The target was the phosphopantetheine binding protein from Micromonosporaceae.

Target sequence: MAGPEVTAADLPDVILTTLAPEDRYAYLVGLVRVETAILIGRTDPGVVLAGTAFADLGLTSVQAAVLPRRLARLTGIPLPAGLVADHPTPAAAAALIHDELFGDPLPDLLATIDALRSAAGRLGAGGRGRLVARLHDLLTDLDDTRHGPREAT

Starting minibinder sequence: SPSRTEQAVRQIDRYFERLVEKGELTPDDISYLLEGLAILLKRSSSPATKARIRRLIRRVARAAA

The two are predicted to dock like this:
Amino acid sequence: MAGPEVTAADLPDVILTTLAPEDRYAYLVGLVRVETAILIGRTDPGVVLAGTAFADLGLTSVQAAVLPRRLARLTGIPLPAGLVADHPTPAAAAALIHDELFGDPLPDLLATIDALRSAAGRLGAGGRGRLVARLHDLLTDLDDTRHGPREAT
Amino acid sequence: SPSRTEQAVRQIDRYFERLVEKGELTPDDISYLLEGLAILLKRSSSPATKARIRRLIRRVARAAA
Repeated sequence: MAGPEVTAADLPDVILTTLAPEDRYAYLVGLVRVETAILIGRTDPGVVLAGTAFADLGLTSVQAAVLPRRLARLTGIPLPAGLVADHPTPAAAAALIHDELFGDPLPDLLATIDALRSAAGRLGAGGRGRLVARLHDLLTDLDDTRHGPREAT
Repeated sequence: SPSRTEQAVRQIDRYFERLVEKGELTPDDISYLLEGLAILLKRSSSPATKARIRRLIRRVARAAA
């Protein structure tokens, strides 16, 4: 392969993986500033101060619902609809995205499993059966990856 | 090592060239490129590497015209 074959849709992901790990947060702040500038109708992302609340930058409630969807497309990960409400500055939003992309998922996954175990005791037999089937799919997926990715090296 | 920044610049340059060749750059994509190059410019301590990054920034910015 002579060089990487990428499209414009992959550009932020390519840049994130090319940058040193310690630069990834700063780049994500830049992406949030660019997307915010686009939504509020400004051509220069420099006017979007990373520490200023989105509401004070002029982001409307409608735009606040759009921003997480745009960022999810750019980063390739799902983002919560409440992103702007819960992380109300570009710096804070970027910190969540950075954690979702590069943070250790194990503690949150274990907490989710504990919550599931607690709730599952209230299921009837049909609900238990459907839940068990879905969990079996997860276990199968985890077993398949214990030897590494299938397309890895 | 200082060569990691140079490697990143070369990778971004190749990526930019391929997108130009395909006619696939948008103004948004230009912005995403410029954000990454600004970080690499700040990180570099080498005048030669800074000059290379500045030339690439100008080429990327001209593609928006």

All structures, and all verdicts on whether a mutation strengthened, weakened or maintained binding, came from computation rather than measurement.

Trial 1 made the mutation R43A in the binder's second helix, and the variant ranked far worse than the starting design. R43 had formed a salt bridge with target D23, which alanine only grazed. Removing both the charge and the reach of arginine was the likely cause.

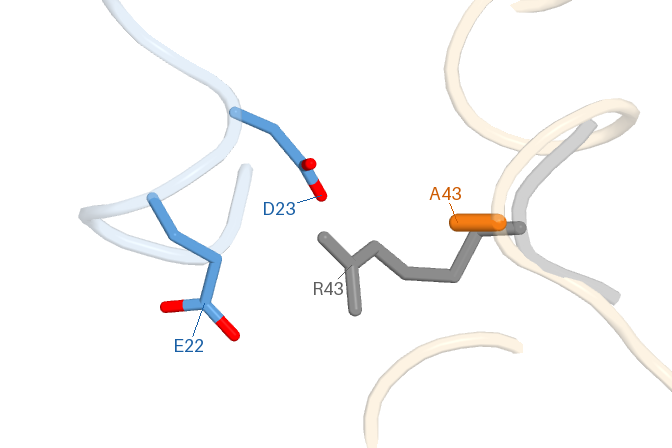
R43A beside target E22 and D23, with the old side chain in gray, the new one in orange and target residues in blue. Here and below, any dashes link polar atoms that lie close in one sampled model; the text follows the consensus of the predictions, so the two can differ.

Trial 2 tried R43Q, which also ranked far below the starting design. Glutamine lay against target D23 and made a hydrogen bond to it, but being neutral, it could not form a salt bridge. Polar contact alone was apparently not enough.

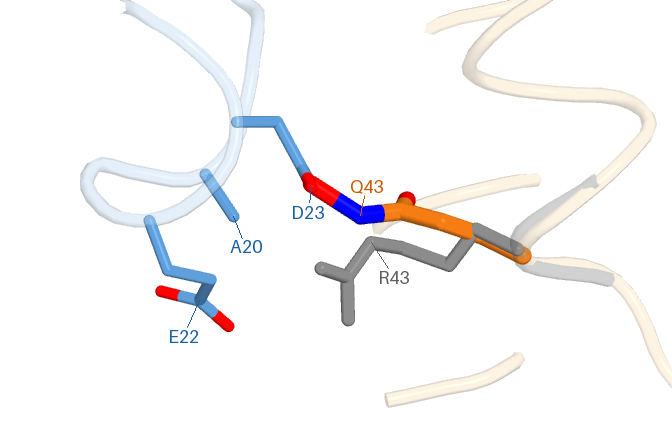
R43Q with target A20, E22 and D23.

In trial 3, Y15K in the first helix ranked far worse. The tyrosine had rested against target V6, L11 and V14 and hydrogen-bonded to the backbone of T7. The variant could not be placed reliably on the target, but a flexible, charged lysine was plausibly a poor substitute for a ring on this nonpolar patch.

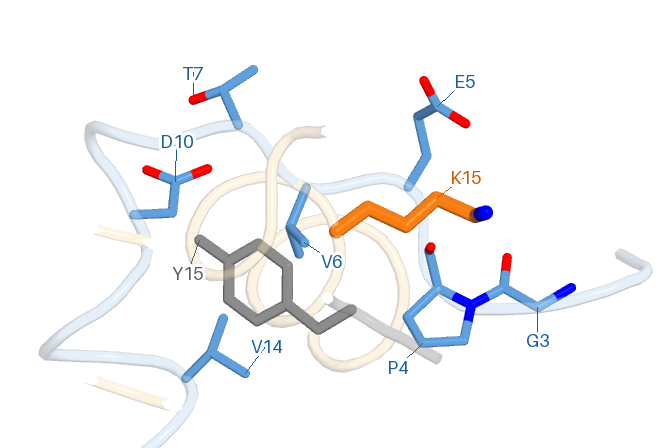
Y15K laid onto the earlier design's pose, near target V6, T7, D10 and V14.

Trial 4 introduced R43H, and the ranking fell far below that of the starting design. The binder's position became uncertain. Histidine is shorter than arginine and mostly uncharged at neutral pH, so all three replacements pointed to a need for a long, positive side chain opposite target D23.

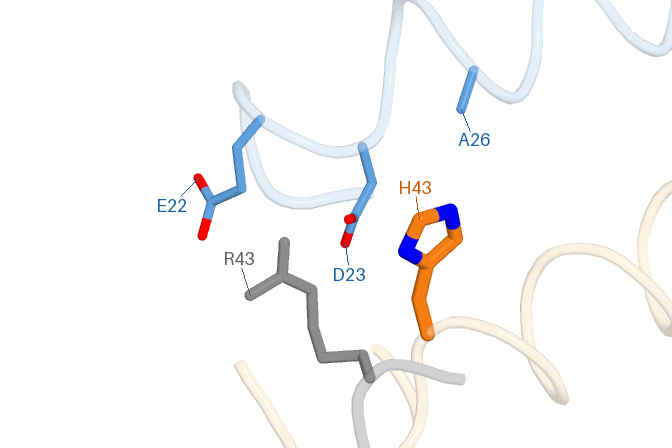
R43H with target E22, D23 and A26.

Trial 5 made L19F in the first helix, which ranked better and became the best design so far. Leucine had touched target A8 and L11. Phenylalanine kept both contacts and added V6 and T7, suggesting that its broad ring covered this largely nonpolar surface more completely.

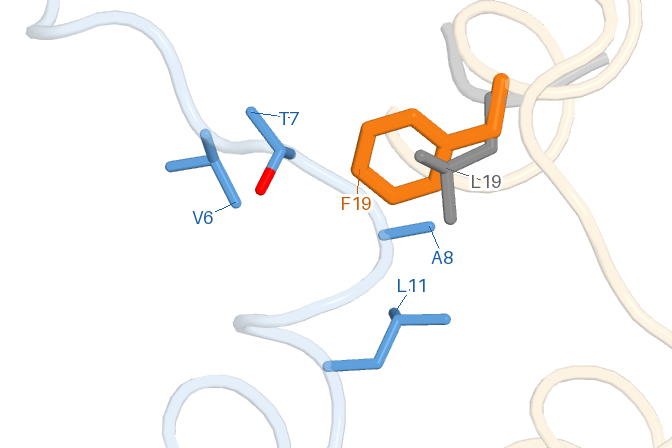
L19F with target V6, T7, A8 and L11.

In trial 6, F19M ranked far worse than the phenylalanine design. Of the four target residues that the ring had touched, methionine retained only T7. Binder Y15 also lost target V6, while binder R4 and Y32 gained contacts with target A20 and L11, respectively. Shape seemed to matter here as well as hydrophobicity.

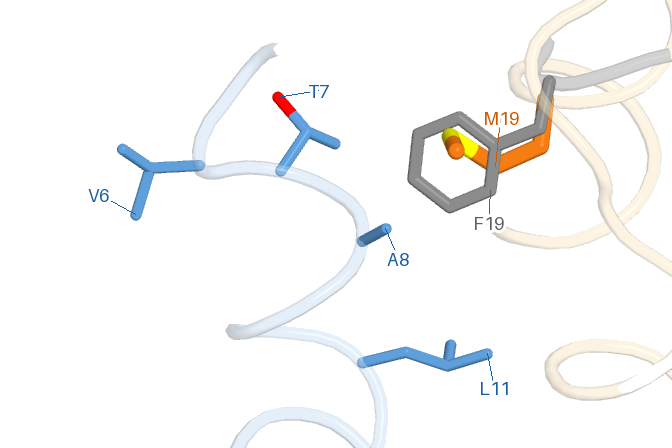
F19M with target V6, T7, A8 and L11.

Trial 7 combined I12N, R18M and F19L in the first helix and ranked far worse than the best design so far. Binder I12 had made no consistent target contact, R18 had only brushed target V6, and F19 had covered V6, T7, A8 and L11. No dependable arrangement emerged for the variant. Returning to leucine probably cost something, but the three effects could not be separated.

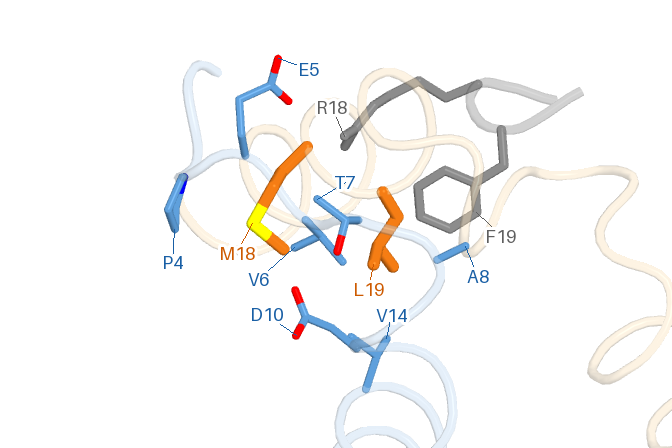
F19L and R18M laid onto the earlier design's pose, near target V6, T7, A8 and V14.

Trial 8 tested F19Y, and it too ranked far worse. Tyrosine made a hydrogen bond to the backbone of target T7 and still touched T7 and L11, but it lost V6 and A8. Binder Y15 again lost target V6, and binder R4 gained A20. The hydroxyl may have shifted the ring, giving up nonpolar contact that one hydrogen bond could not repay.

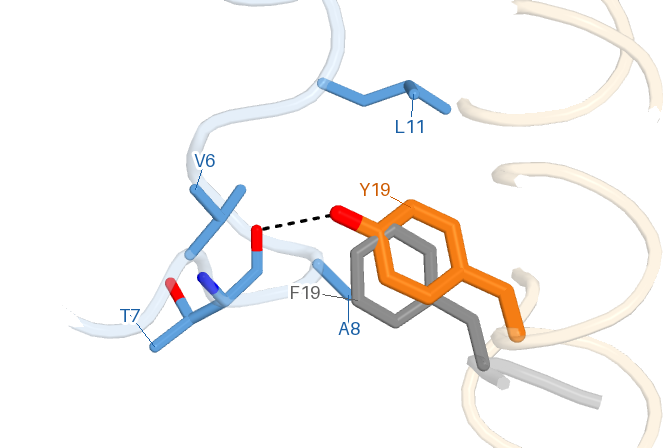
F19Y with target V6, T7, A8 and L11.

In trial 9, D28M in the second helix ranked about the same as the best design so far and was not kept. Aspartate's salt bridge with target R70 gave way to methionine's contact with target I38. Elsewhere, binder R4 gained target A20, binder Q11 lost its hydrogen bond to target T18, and binder I39 lost target L19. Gains and losses may have balanced, and the R70 bridge appeared dispensable.

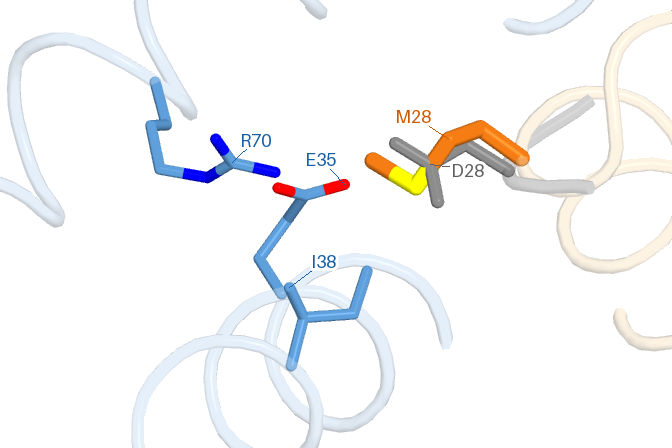
D28M with target E35, I38 and R70.

Trial 10 reversed the charge at that position with D28R, which ranked better and was carried forward alongside F19. In place of the bridge to target R70, arginine formed one with target E35 and lay against I38 and R70. Binder R4 also gained target A20. Methionine had reached I38 without improving the ranking, so the new charge pairing probably made the difference, despite the nearby positive charge of R70.

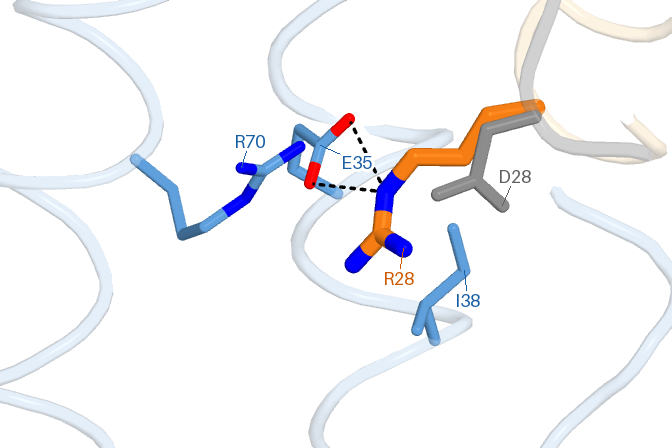
D28R with target E35, I38 and R70.

Trial 11 made A48G in the third helix and left the ranking essentially unchanged. Neither residue made lasting contact with the target, consistent with a position outside the interface. Alanine was retained.

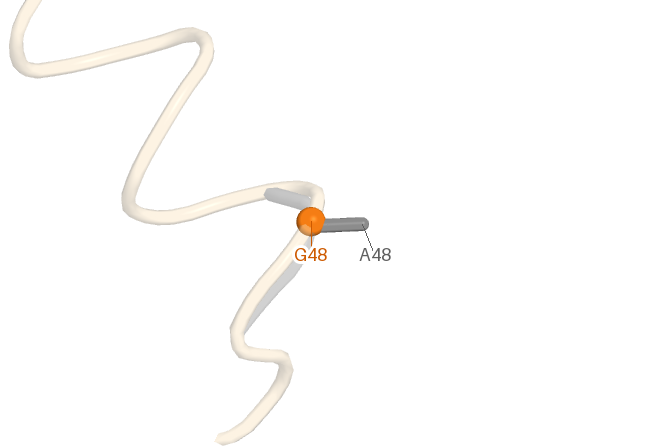
A48G, with no target residue close enough to be drawn.

In trial 12, the binder mutations E24L, R28Y and E35Y together ranked far worse than the best design so far. E24, in a loop, had only skimmed target A8. R28 had paired with target E35, and the binder's own E35, in the second helix, had rested against target Y27, G30 and V34. The variant's placement was unreliable. A lost salt bridge or added bulk could have been responsible, but neither was tested alone here.

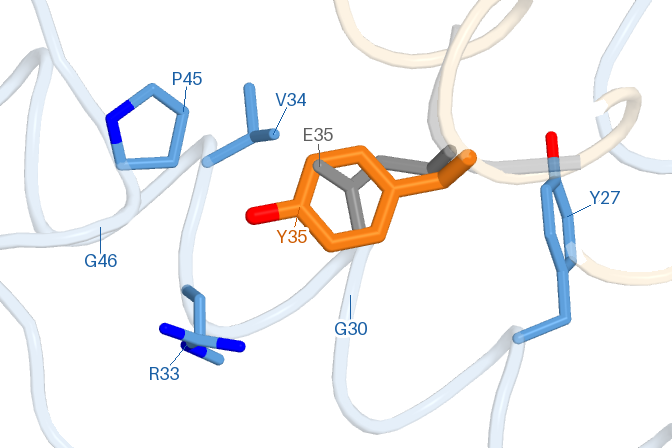
Binder E35Y near target Y27, G30, R33 and V34.

Trial 13 changed only binder E35, with E35W, and the design again ranked far worse. The glutamate's fit against target Y27, G30 and V34 gave way to an uncertain complex. Because glycine has no side chain, helices can approach closely at target G30, and a large ring may have obstructed that approach. This would also fit the result of the combination containing E35Y.

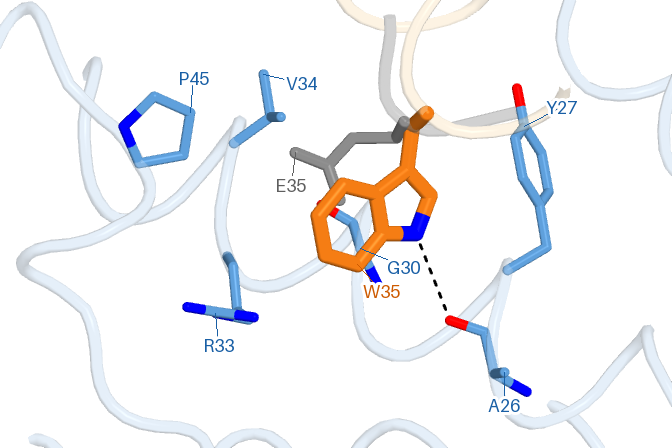
Binder E35W near target A26, Y27, G30, R33 and V34.

In trial 14, R18V in the first helix ranked about level with the best design so far and was not adopted. Arginine had made only glancing contact with target V6, and valine made no regular contact. This arginine evidently contributed little to predicted binding.

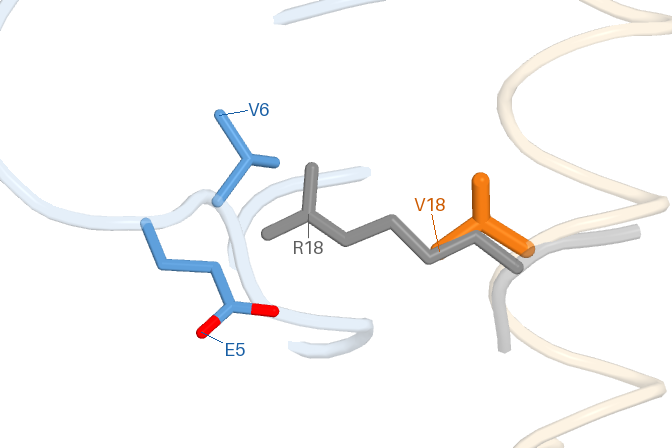
R18V with target E5 and V6.

Trial 15 brought together R4V, Q11N and L33Q, and the result ranked far worse. In the first helix, R4 had touched target A20 and Q11 had hydrogen-bonded to T18, while L33 in the second helix had met target L11. No trustworthy structure of the new complex was obtained. Two side chains had become shorter and a nonpolar one had become polar, and any of these changes could have contributed.

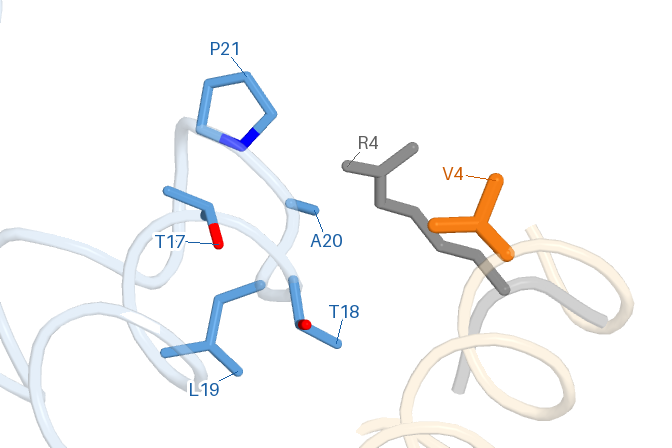
R4V near target T18, L19, A20 and P21.

Trial 16 combined Q11E, K22R and D29V, which ranked better and became the best design so far. Near the end of the first helix, K22 had lacked a consistent partner, whereas R22 lay along target E5, formed a salt bridge with it and hydrogen-bonded to the backbone of V6. Binder E11 touched target T18 without glutamine's hydrogen bond. In the second helix, V29 met target A8, whereas D29 had touched L11.

Around these mutations, binder Y15 and Y32 gained target L11, binder F19 lost target V6, and binder I39 lost target L19. Arginine's ability to bond with two partners and the removal of a charge from a nonpolar patch were both plausible benefits, but no mutation could be credited individually.

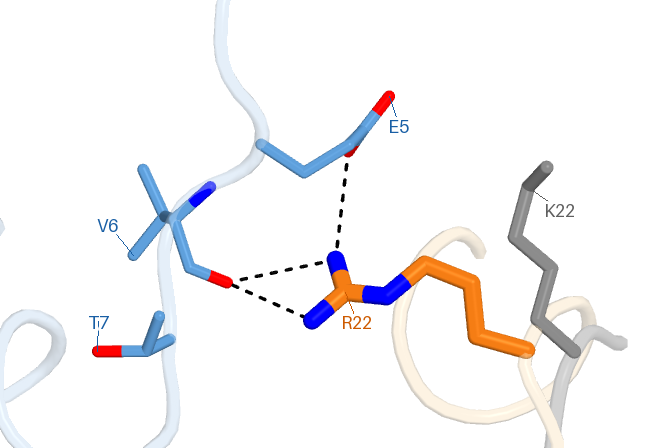
K22R with target E5, V6 and T7.

The best design overall carried Q11E, L19F, K22R, D28R and D29V. It ranked far better than the starting design, and its interface was predicted with confidence.

Final sequence: SPSRTEQAVREIDRYFERFVERGELTPRVISYLLEGLAILLKRSSSPATKARIRRLIRRVARAAA

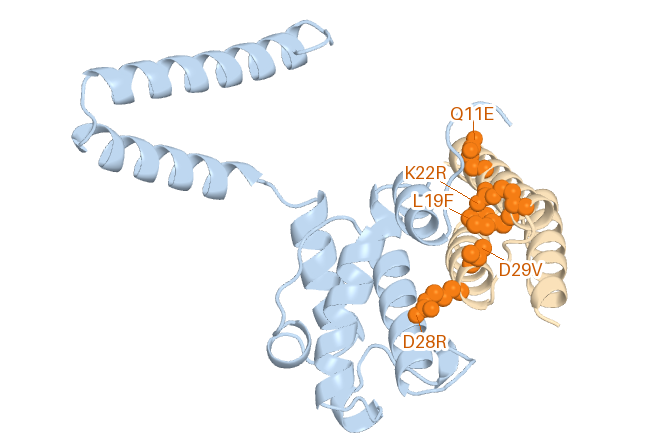
The final complex, with the target in pale blue, the binder in pale orange and side chains that differ from the start as orange spheres.

For this target, the predictions favored a nonpolar center flanked by positive charges. Binder Y15 and F19 supplied aromatic rings for the patch formed by target V6, T7, A8, L11 and V14, with V29 and L33 alongside. Binder Y32, I39 and L40 extended the contact over target P12, L19, Y27 and L31, although these three were never varied. Arginine was favored at binder position 43, opposite target D23, and at 28, opposite target E35. Arginine at 22, opposite target E5, had support only as part of a combination.

The predictions argued against lysine at binder position 15, methionine or tyrosine at 19, bulky rings at 35, and shorter, neutral residues at 43. Binder positions 18 and 48, which had little or no target contact, each tolerated the one substitution tested there alone.